Interviewer: The target is a bacterial SprT family zinc-dependent metalloprotease.

Target sequence: MENTDLQALYTELNATYFEGCLPPCRIAWSRQLTRAAGNIDVRQKTIKLSVPLLVDAFRVYSLFPTEYKVCGVLCDSSSLALREILKHEMIHLWLHVRGLPSGHTMEFRAKARAIGQPRTRHNITLPTPRSGWVYACPVCNNQFTRRRRYGHAVACSRCCKHFNGGQFDERFKLRGRKIIQKT

Starting minibinder: EDLARLRGWRRLRVPFPLTAEQVAQAQARLRAEGARLVREQDRDGYRYYYYRLPAPRGYYLEFYSR

Predicted structure:
């Protein structure tokens, strides 16, 4: 989000993932950056973040039943996407200050995996179809969703606790329905 | 606007078919945000929709249904 305190976020991520060792770095939003979600100039110590991709495109995709991945991390908000993009650019700076080649090298990939990024691409991934199941208790109408269907009978834990000592009770067996078309 | 006028623009694509209800919902929300329908096209048993977006600039949106 454009309202985010980017310097506070940089400081937090530096402490969390880089032992606080990265130098001061300017972080700015860019409306002109359209080919990538973020970039860094390691010499100028400036990170730019794309308004078109991190704010505008995310907003458009949110109109559809879709998932959003950034650097291999599932993001259900632009705030999470922002964090992952900034982490990615900070790895380039981390390599640079260590005197190493700052591209997508073996050291880059090792650091990325260490901080929870299984892929090295820093561009926003296209949406994937959402698939899942809505389960509901027929008695209390409590509902929740899952990505995968249960492979066995399950019952509403709330009702089972109230009426059957927390044990499985067929009266409260959850009913599932598929909520999203698969391609 | 004609899809030809969007040459050089980048595509935001929804890569799965929508139901008719999902299309109607998306079109209502797109209209409310100032997006403009540029083209509807039937292709390979699907109906494709192309929208010019007010943001991000330089992108068009593609989605489709049966």
């Amino acid at each position: 989000m454009e309202n985010t305190d980017l310097q506070a976020l940089y400081t937090e991520l530096n402490a969390t993932y880089f032992e606080g060792c990265l130098p001061p770095c300017r972080i700015a939003w860019s409306r002109q950056l359209t080919r990538a979600a973020g970039n860094i100039d390691v010499r100028q110590k400036t990170i730019k973040l794309s308004v078109p991709l991190l704010v505008d495109a995310f907003r458009v995709y949110s109109l559809f039943p879709t998932e959003y991945k950034v650097c291999g991390v599932l993001c259900d908000s632009s705030s999470l996407a922002l964090r992952e993009i900034l982490k990615h650019e900070m790895i380039h700076l981390w390599l640079h200050v260590r005197g190493l080649p700052s591209g997508h090298t073996m050291e880059f990939r090792a650091k990325a995996r260490a901080i929870g990024q299984p892929r090295t691409r820093h561009n926003i991934t296209l949406p994937t179809p959402r698939s899942g199941w809505v389960y509901a208790c027929p008695v209390c109408n409590n509902q929740f969703t899952r990505r995968r269907r249960y492979g066995h009978a399950v019952a509403c834990s709330r009702c089972c606790k109230h009426f059957n000592g927390g044990q499985f009770d067929e009266r409260f067996k959850l009913r599932g329905r598929k909520i999203i078309q698969k391609t | 606007e004609d899809l030809a006028r969007l040459r050089g623009w980048r595509r935001l694509r929804v890569p799965f078919p929508l139901t008719a209800e999902q299309v109607a919902q998306a079109q209502a929300r797109l209209r409310a945000e100032g997006a403009r329908l540029v083209r509807e096209q039937d292709r390979d048993g699907y109906r494709y929709y192309y929208y010019r977006l007010p943001a991000p600039r330089g992108y068009y949106l593609e989605f489709y249904s049966r």

Designer: All structures and binding effects described here are computed predictions rather than measurements.

Interviewer: What does the binder substitution F16L do?

Designer: F16, in a loop, rests against the target's P65, T66 and P129. With leucine the modelled interface improves, giving a new baseline. L16 keeps only P129, so the contacts don't explain the gain.

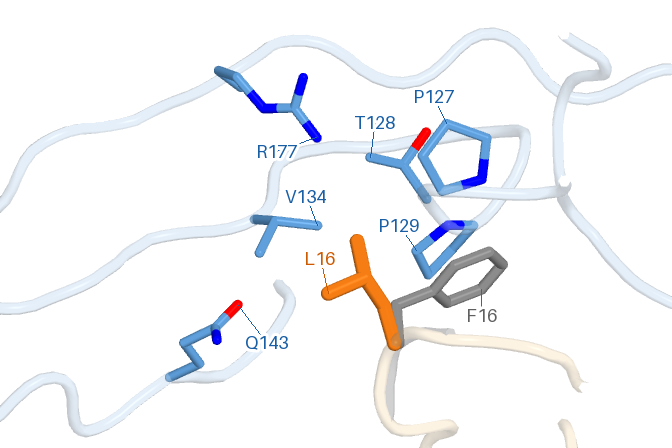
F16L near target P127, P129 and V134, with the old side chain gray, the new one orange and target residues blue. The close-ups each come from a single predicted structure, whose polar contacts are dashed; the text counts only contacts that most of the models share.

Interviewer: What about adding A26I and Y59F?

Designer: A26, on the second helix, touches target F64, while Y59, on the fourth strand, hydrogen-bonds to target T34's backbone. This candidate is a better predicted binder, and both substitutions stay. The pose shifts, with I26 against F64 and F59 against target T34 and L53. Added nonpolar packing may help, though neither substitution is isolated.

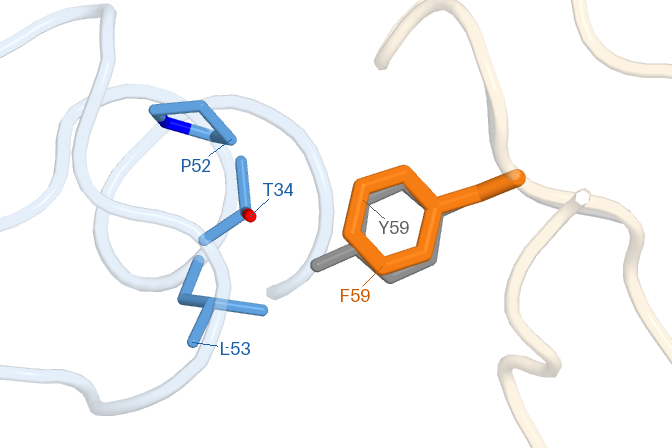
Y59F with target T34, P52 and L53.

Interviewer: And R10V?

Designer: R10, on the first strand, hydrogen-bonds to target T34's backbone. The modelled interface deteriorates sharply, so arginine stays. Valine only grazes T34, and its short hydrocarbon side chain cannot replace that bond, which probably explains the loss.

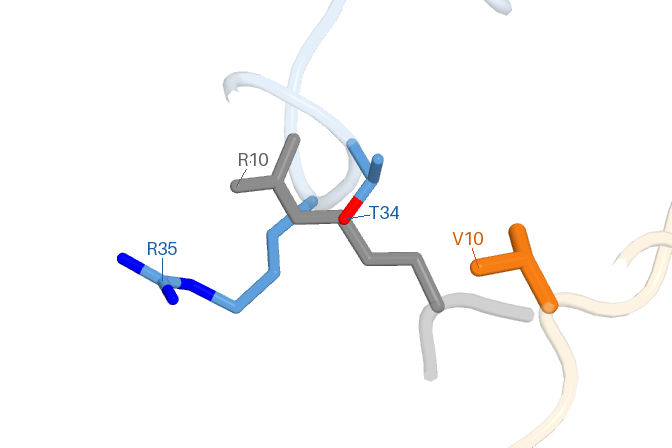
R10V with target T34 and R35.

Interviewer: How do L30Q and A55S fare together?

Designer: Helical L30 lies against target L63, and the loop residue A55 against target D56. The pair makes a much poorer predicted binder and is dropped. No reliable binding position emerges. A polar glutamine may suit L63 badly, but the serine could also contribute.

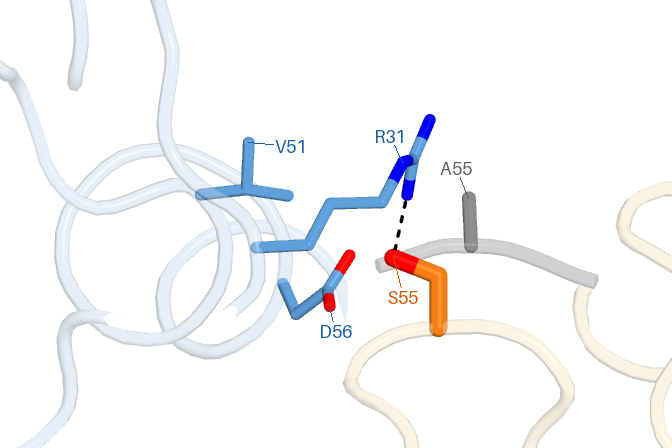
A55S with target R31, V51 and D56.

Interviewer: What about A55P alone?

Designer: That replaces the same alanine beside target D56. The modelled interface deteriorates severely, and the baseline stands. The binder has no dependable placement, perhaps because proline, directly before the binder's P56, restricts the loop's shape.

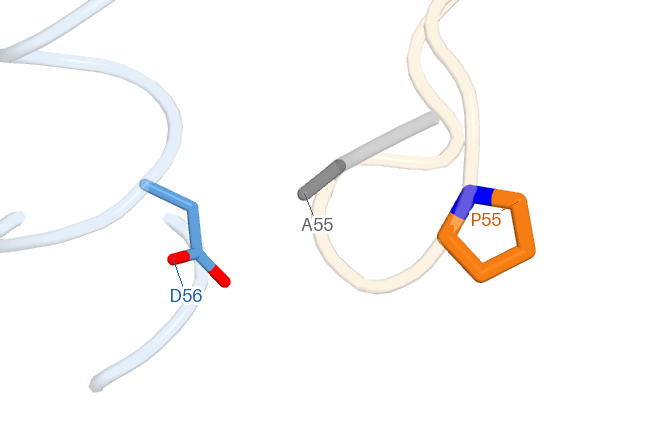
A55P laid onto the baseline pose beside target D56.

Interviewer: What happens with E1N, Q22Y and A55R?

Designer: E1 has no lasting target contact, Q22 on the second helix brushes target P65, and A55 touches target D56. Together they give a better predicted binder and become the baseline. In a shifted pose, Y22 hydrogen-bonds to target L63's backbone and packs against target P65 and F163. R55 forms a salt bridge with D56, despite the target's positive R31 and R59 nearby, while N1 stays unengaged. Either new anchor could drive the gain.

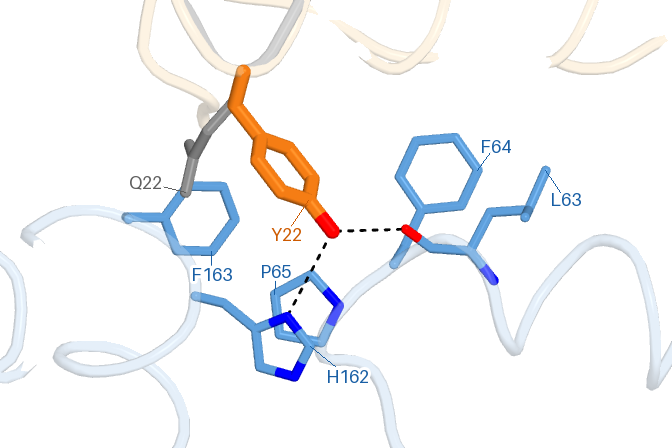
Q22Y with target L63, P65 and F163.

Interviewer: How about L18Y with R55L?

Designer: L18, in a loop, contacts target F64, and R55 pairs with target D56. The modelled interface deteriorates greatly, so the candidate is set aside. Its binding position is uncertain. Leucine cannot form the salt bridge, but this pairing cannot show which substitution is responsible.

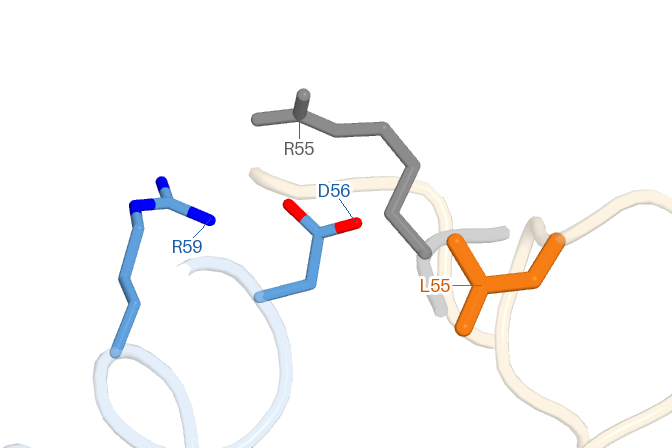
R55L laid onto the baseline pose near target D56 and R59.

Interviewer: And L18Y by itself?

Designer: Starting again from leucine against target F64, the modelled interface improves, and Y18 is kept. Tyrosine retains F64, reaches target P65 and Q143, and hydrogen-bonds to P65's backbone. Nearby, binder P15, L16 and P17 gain contacts with target T128, V134 and Q143, respectively. A ring tipped with a hydroxyl seems to suit this partly polar surface. This also points to R55L as the previous candidate's problem.

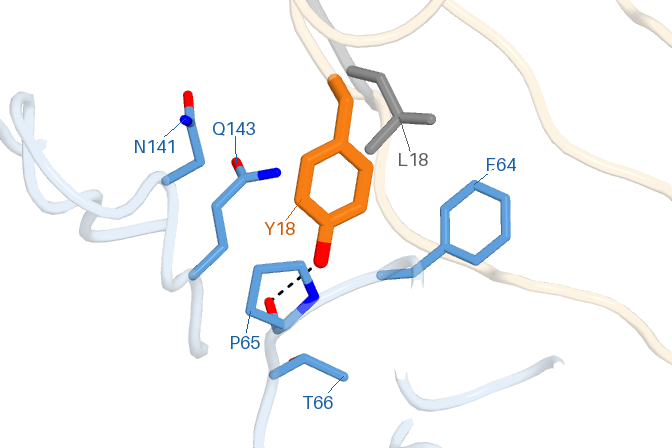
L18Y with target F64, P65 and Q143.

Interviewer: What do L12Q, R29Y and E33R do?

Designer: L12, on the first strand, sits against target A57, V60 and Y61. On the second helix, R29 touches target L63 and E33 forms a salt bridge with target R59. The result is a far poorer predicted binder, and none is retained. No convincing complex is predicted. Glutamine on a hydrophobic patch and arginine facing arginine are both plausible causes, though the three effects cannot be separated.

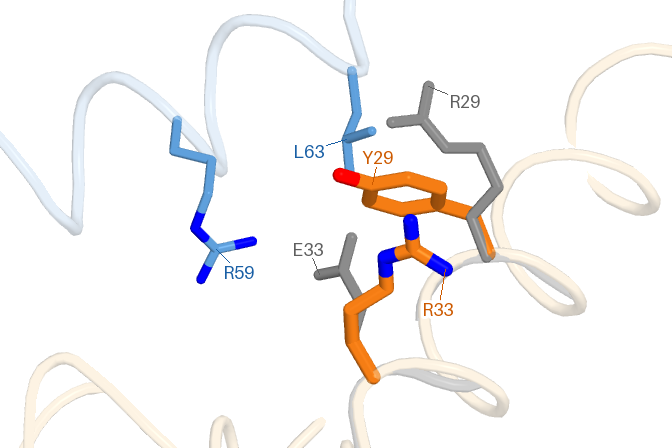
R29Y and E33R laid onto the baseline pose near target R59 and L63.

Interviewer: And R39K?

Designer: R39, on the second strand, makes no persistent contact with the target. The modelled interface improves, so K39 joins the baseline. Lysine makes none either. Elsewhere, binder L16 gains target P127 and binder I26 gains target L63, while binder P56 loses target A57. Any effect looks indirect, and the contacts don't reveal its cause.

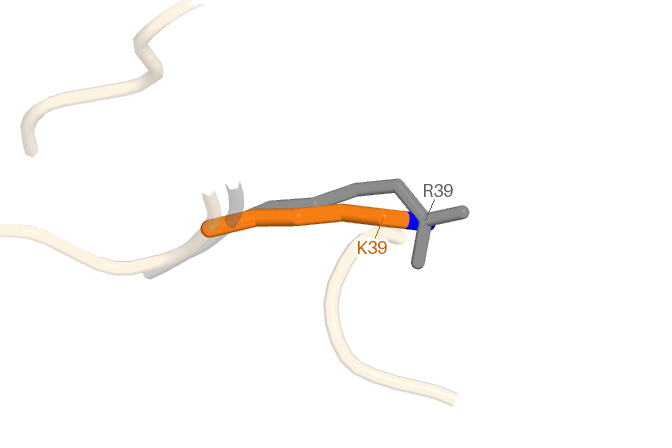
R39K, with no target residue close enough to draw.

Interviewer: What about Y22I, Y46I and F59Y?

Designer: Y22 bonds to target L63's backbone and lies against target P65 and N141. Y46, on the third strand, has no regular partner, and F59 touches target L53. This is a much poorer predicted binder, leaving the baseline unchanged. I22 keeps only P65, I46 meets target K182, and Y59 stays on L53. Binder R10 also loses its bond to target T34's backbone. Removing Y22's hydrogen bond is one likely contributor.

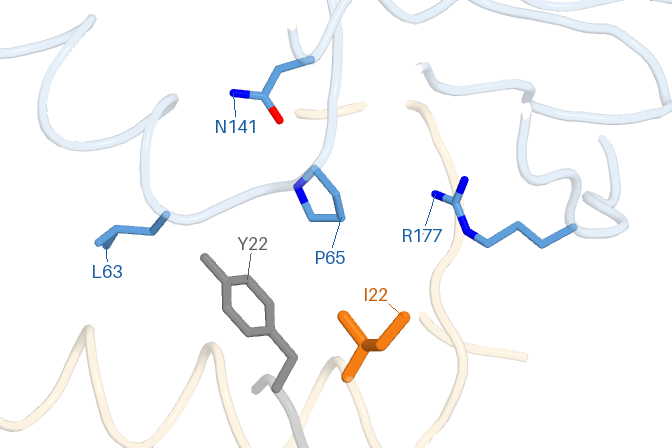
Y22I with target L63, P65 and N141.

Interviewer: How does P15A fare?

Designer: The loop residue P15 nestles against target L126, P127 and T128. With alanine the modelled interface deteriorates, so proline remains. A15 touches only T128, suggesting that proline's ring supplies a close fit or holds the loop in shape.

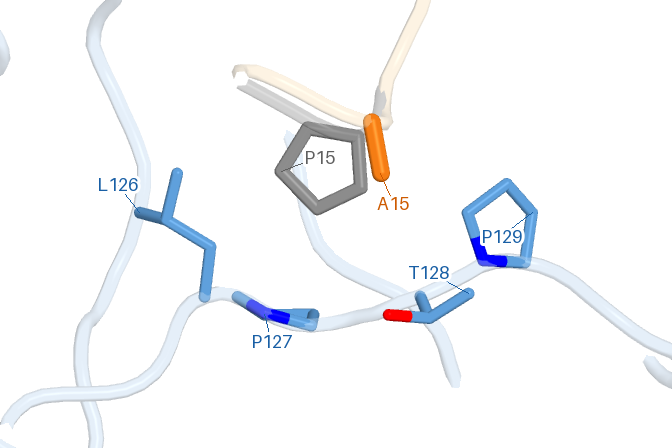
P15A with target L126, P127 and T128.

Interviewer: And L16E, P17A and Y22L?

Designer: L16 now contacts target P127, P129, V134, Q143 and T145. P17's backbone hydrogen-bonds to Q143, and Y22 bonds to target L63's backbone. The modelled interface deteriorates heavily, and all three are discarded. The pose moves: E16 skims target P65, A17 disengages, and L22 keeps just P65. Binder Y18 loses its hydrogen bond too. A charge on that largely nonpolar patch may be costly, but it shares suspicion with the other substitutions.

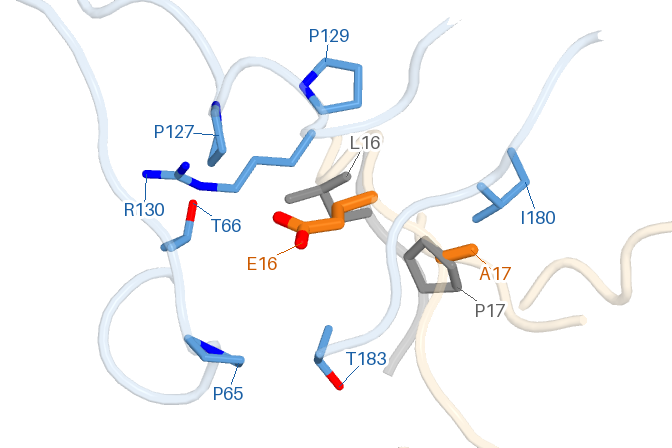
L16E and P17A with target P65, P127 and P129.

Interviewer: What comes of Y22S with L61I?

Designer: Y22 spans target L63, P65 and N141, while L61, on the fourth strand, covers target V60 and F64. The candidate is a far poorer predicted binder and is not kept. S22 hardly reaches target Q143, and I61 retains only F64. The binder's helix gains some contacts, but its L12 loses V60 and its Y18 loses the bond to P65. Every candidate replacing Y22 does badly, which suggests tyrosine matters, though each carries other substitutions.

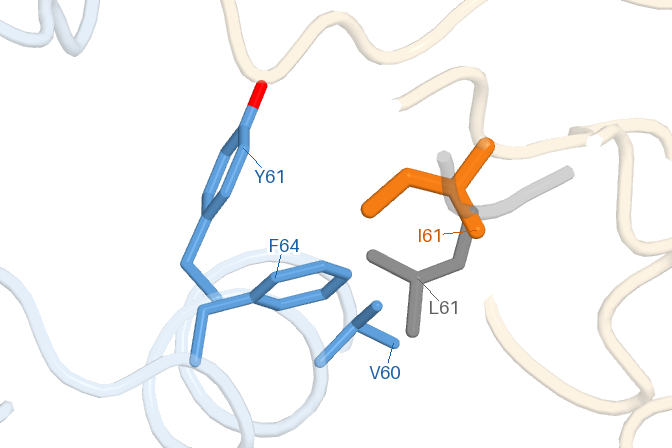
L61I with target V60, Y61 and F64.

Interviewer: And P15Y?

Designer: This again replaces the proline against target L126, P127 and T128. It yields a poorer predicted binder, so the baseline holds. Like alanine, tyrosine contacts only T128. Since both smaller and larger residues lose the same contacts, proline's shape probably matters more than bulk.

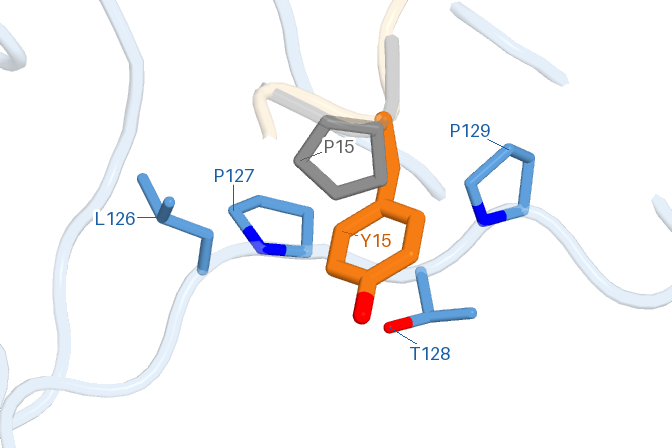
P15Y with target L126, P127 and T128.

Interviewer: Which design is best overall?

Designer: The one carrying E1N, F16L, L18Y, Q22Y, A26I, R39K, A55R and Y59F. It is a far better predicted binder than the start, with a confidently modelled interface.

Final sequence: NDLARLRGWRRLRVPLPYTAEYVAQIQARLRAEGARLVKEQDRDGYRYYYYRLPRPRGFYLEFYSR

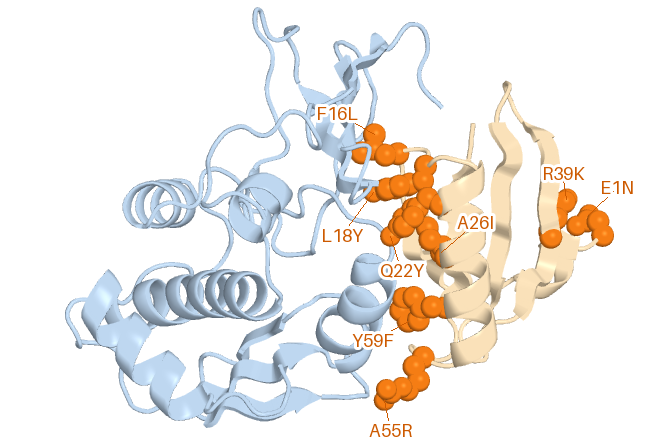
The final complex, with the target pale blue, the binder pale orange and side chains that differ from the start as orange spheres.

Interviewer: What does this target want from a binder?

Designer: The predictions favor hydrophobic cover over the target's V60, Y61, L63 and F64, supplied by binder L12, V14, I26, L30, L61 and F63, with binder F59 on target L53. They favor proline at binder position 15 and leucine at 16 along the target's L126 to P129 loop. Tyrosines at 18 and 22 combine packing with hydrogen bonds to the target's backbone. Among charged residues, the favored arrangement has binder R10 bonding to target T34, binder R55 pairing with target D56, and binder E33 with target R59.

They argue against replacing the binder's P15, shortening R10 to valine, or putting proline or leucine at 55. More tentatively, since the evidence comes from combined substitutions, they disfavor polar or charged residues at 12, 16 and 30, a positive charge at 33, and losing the tyrosine at 22.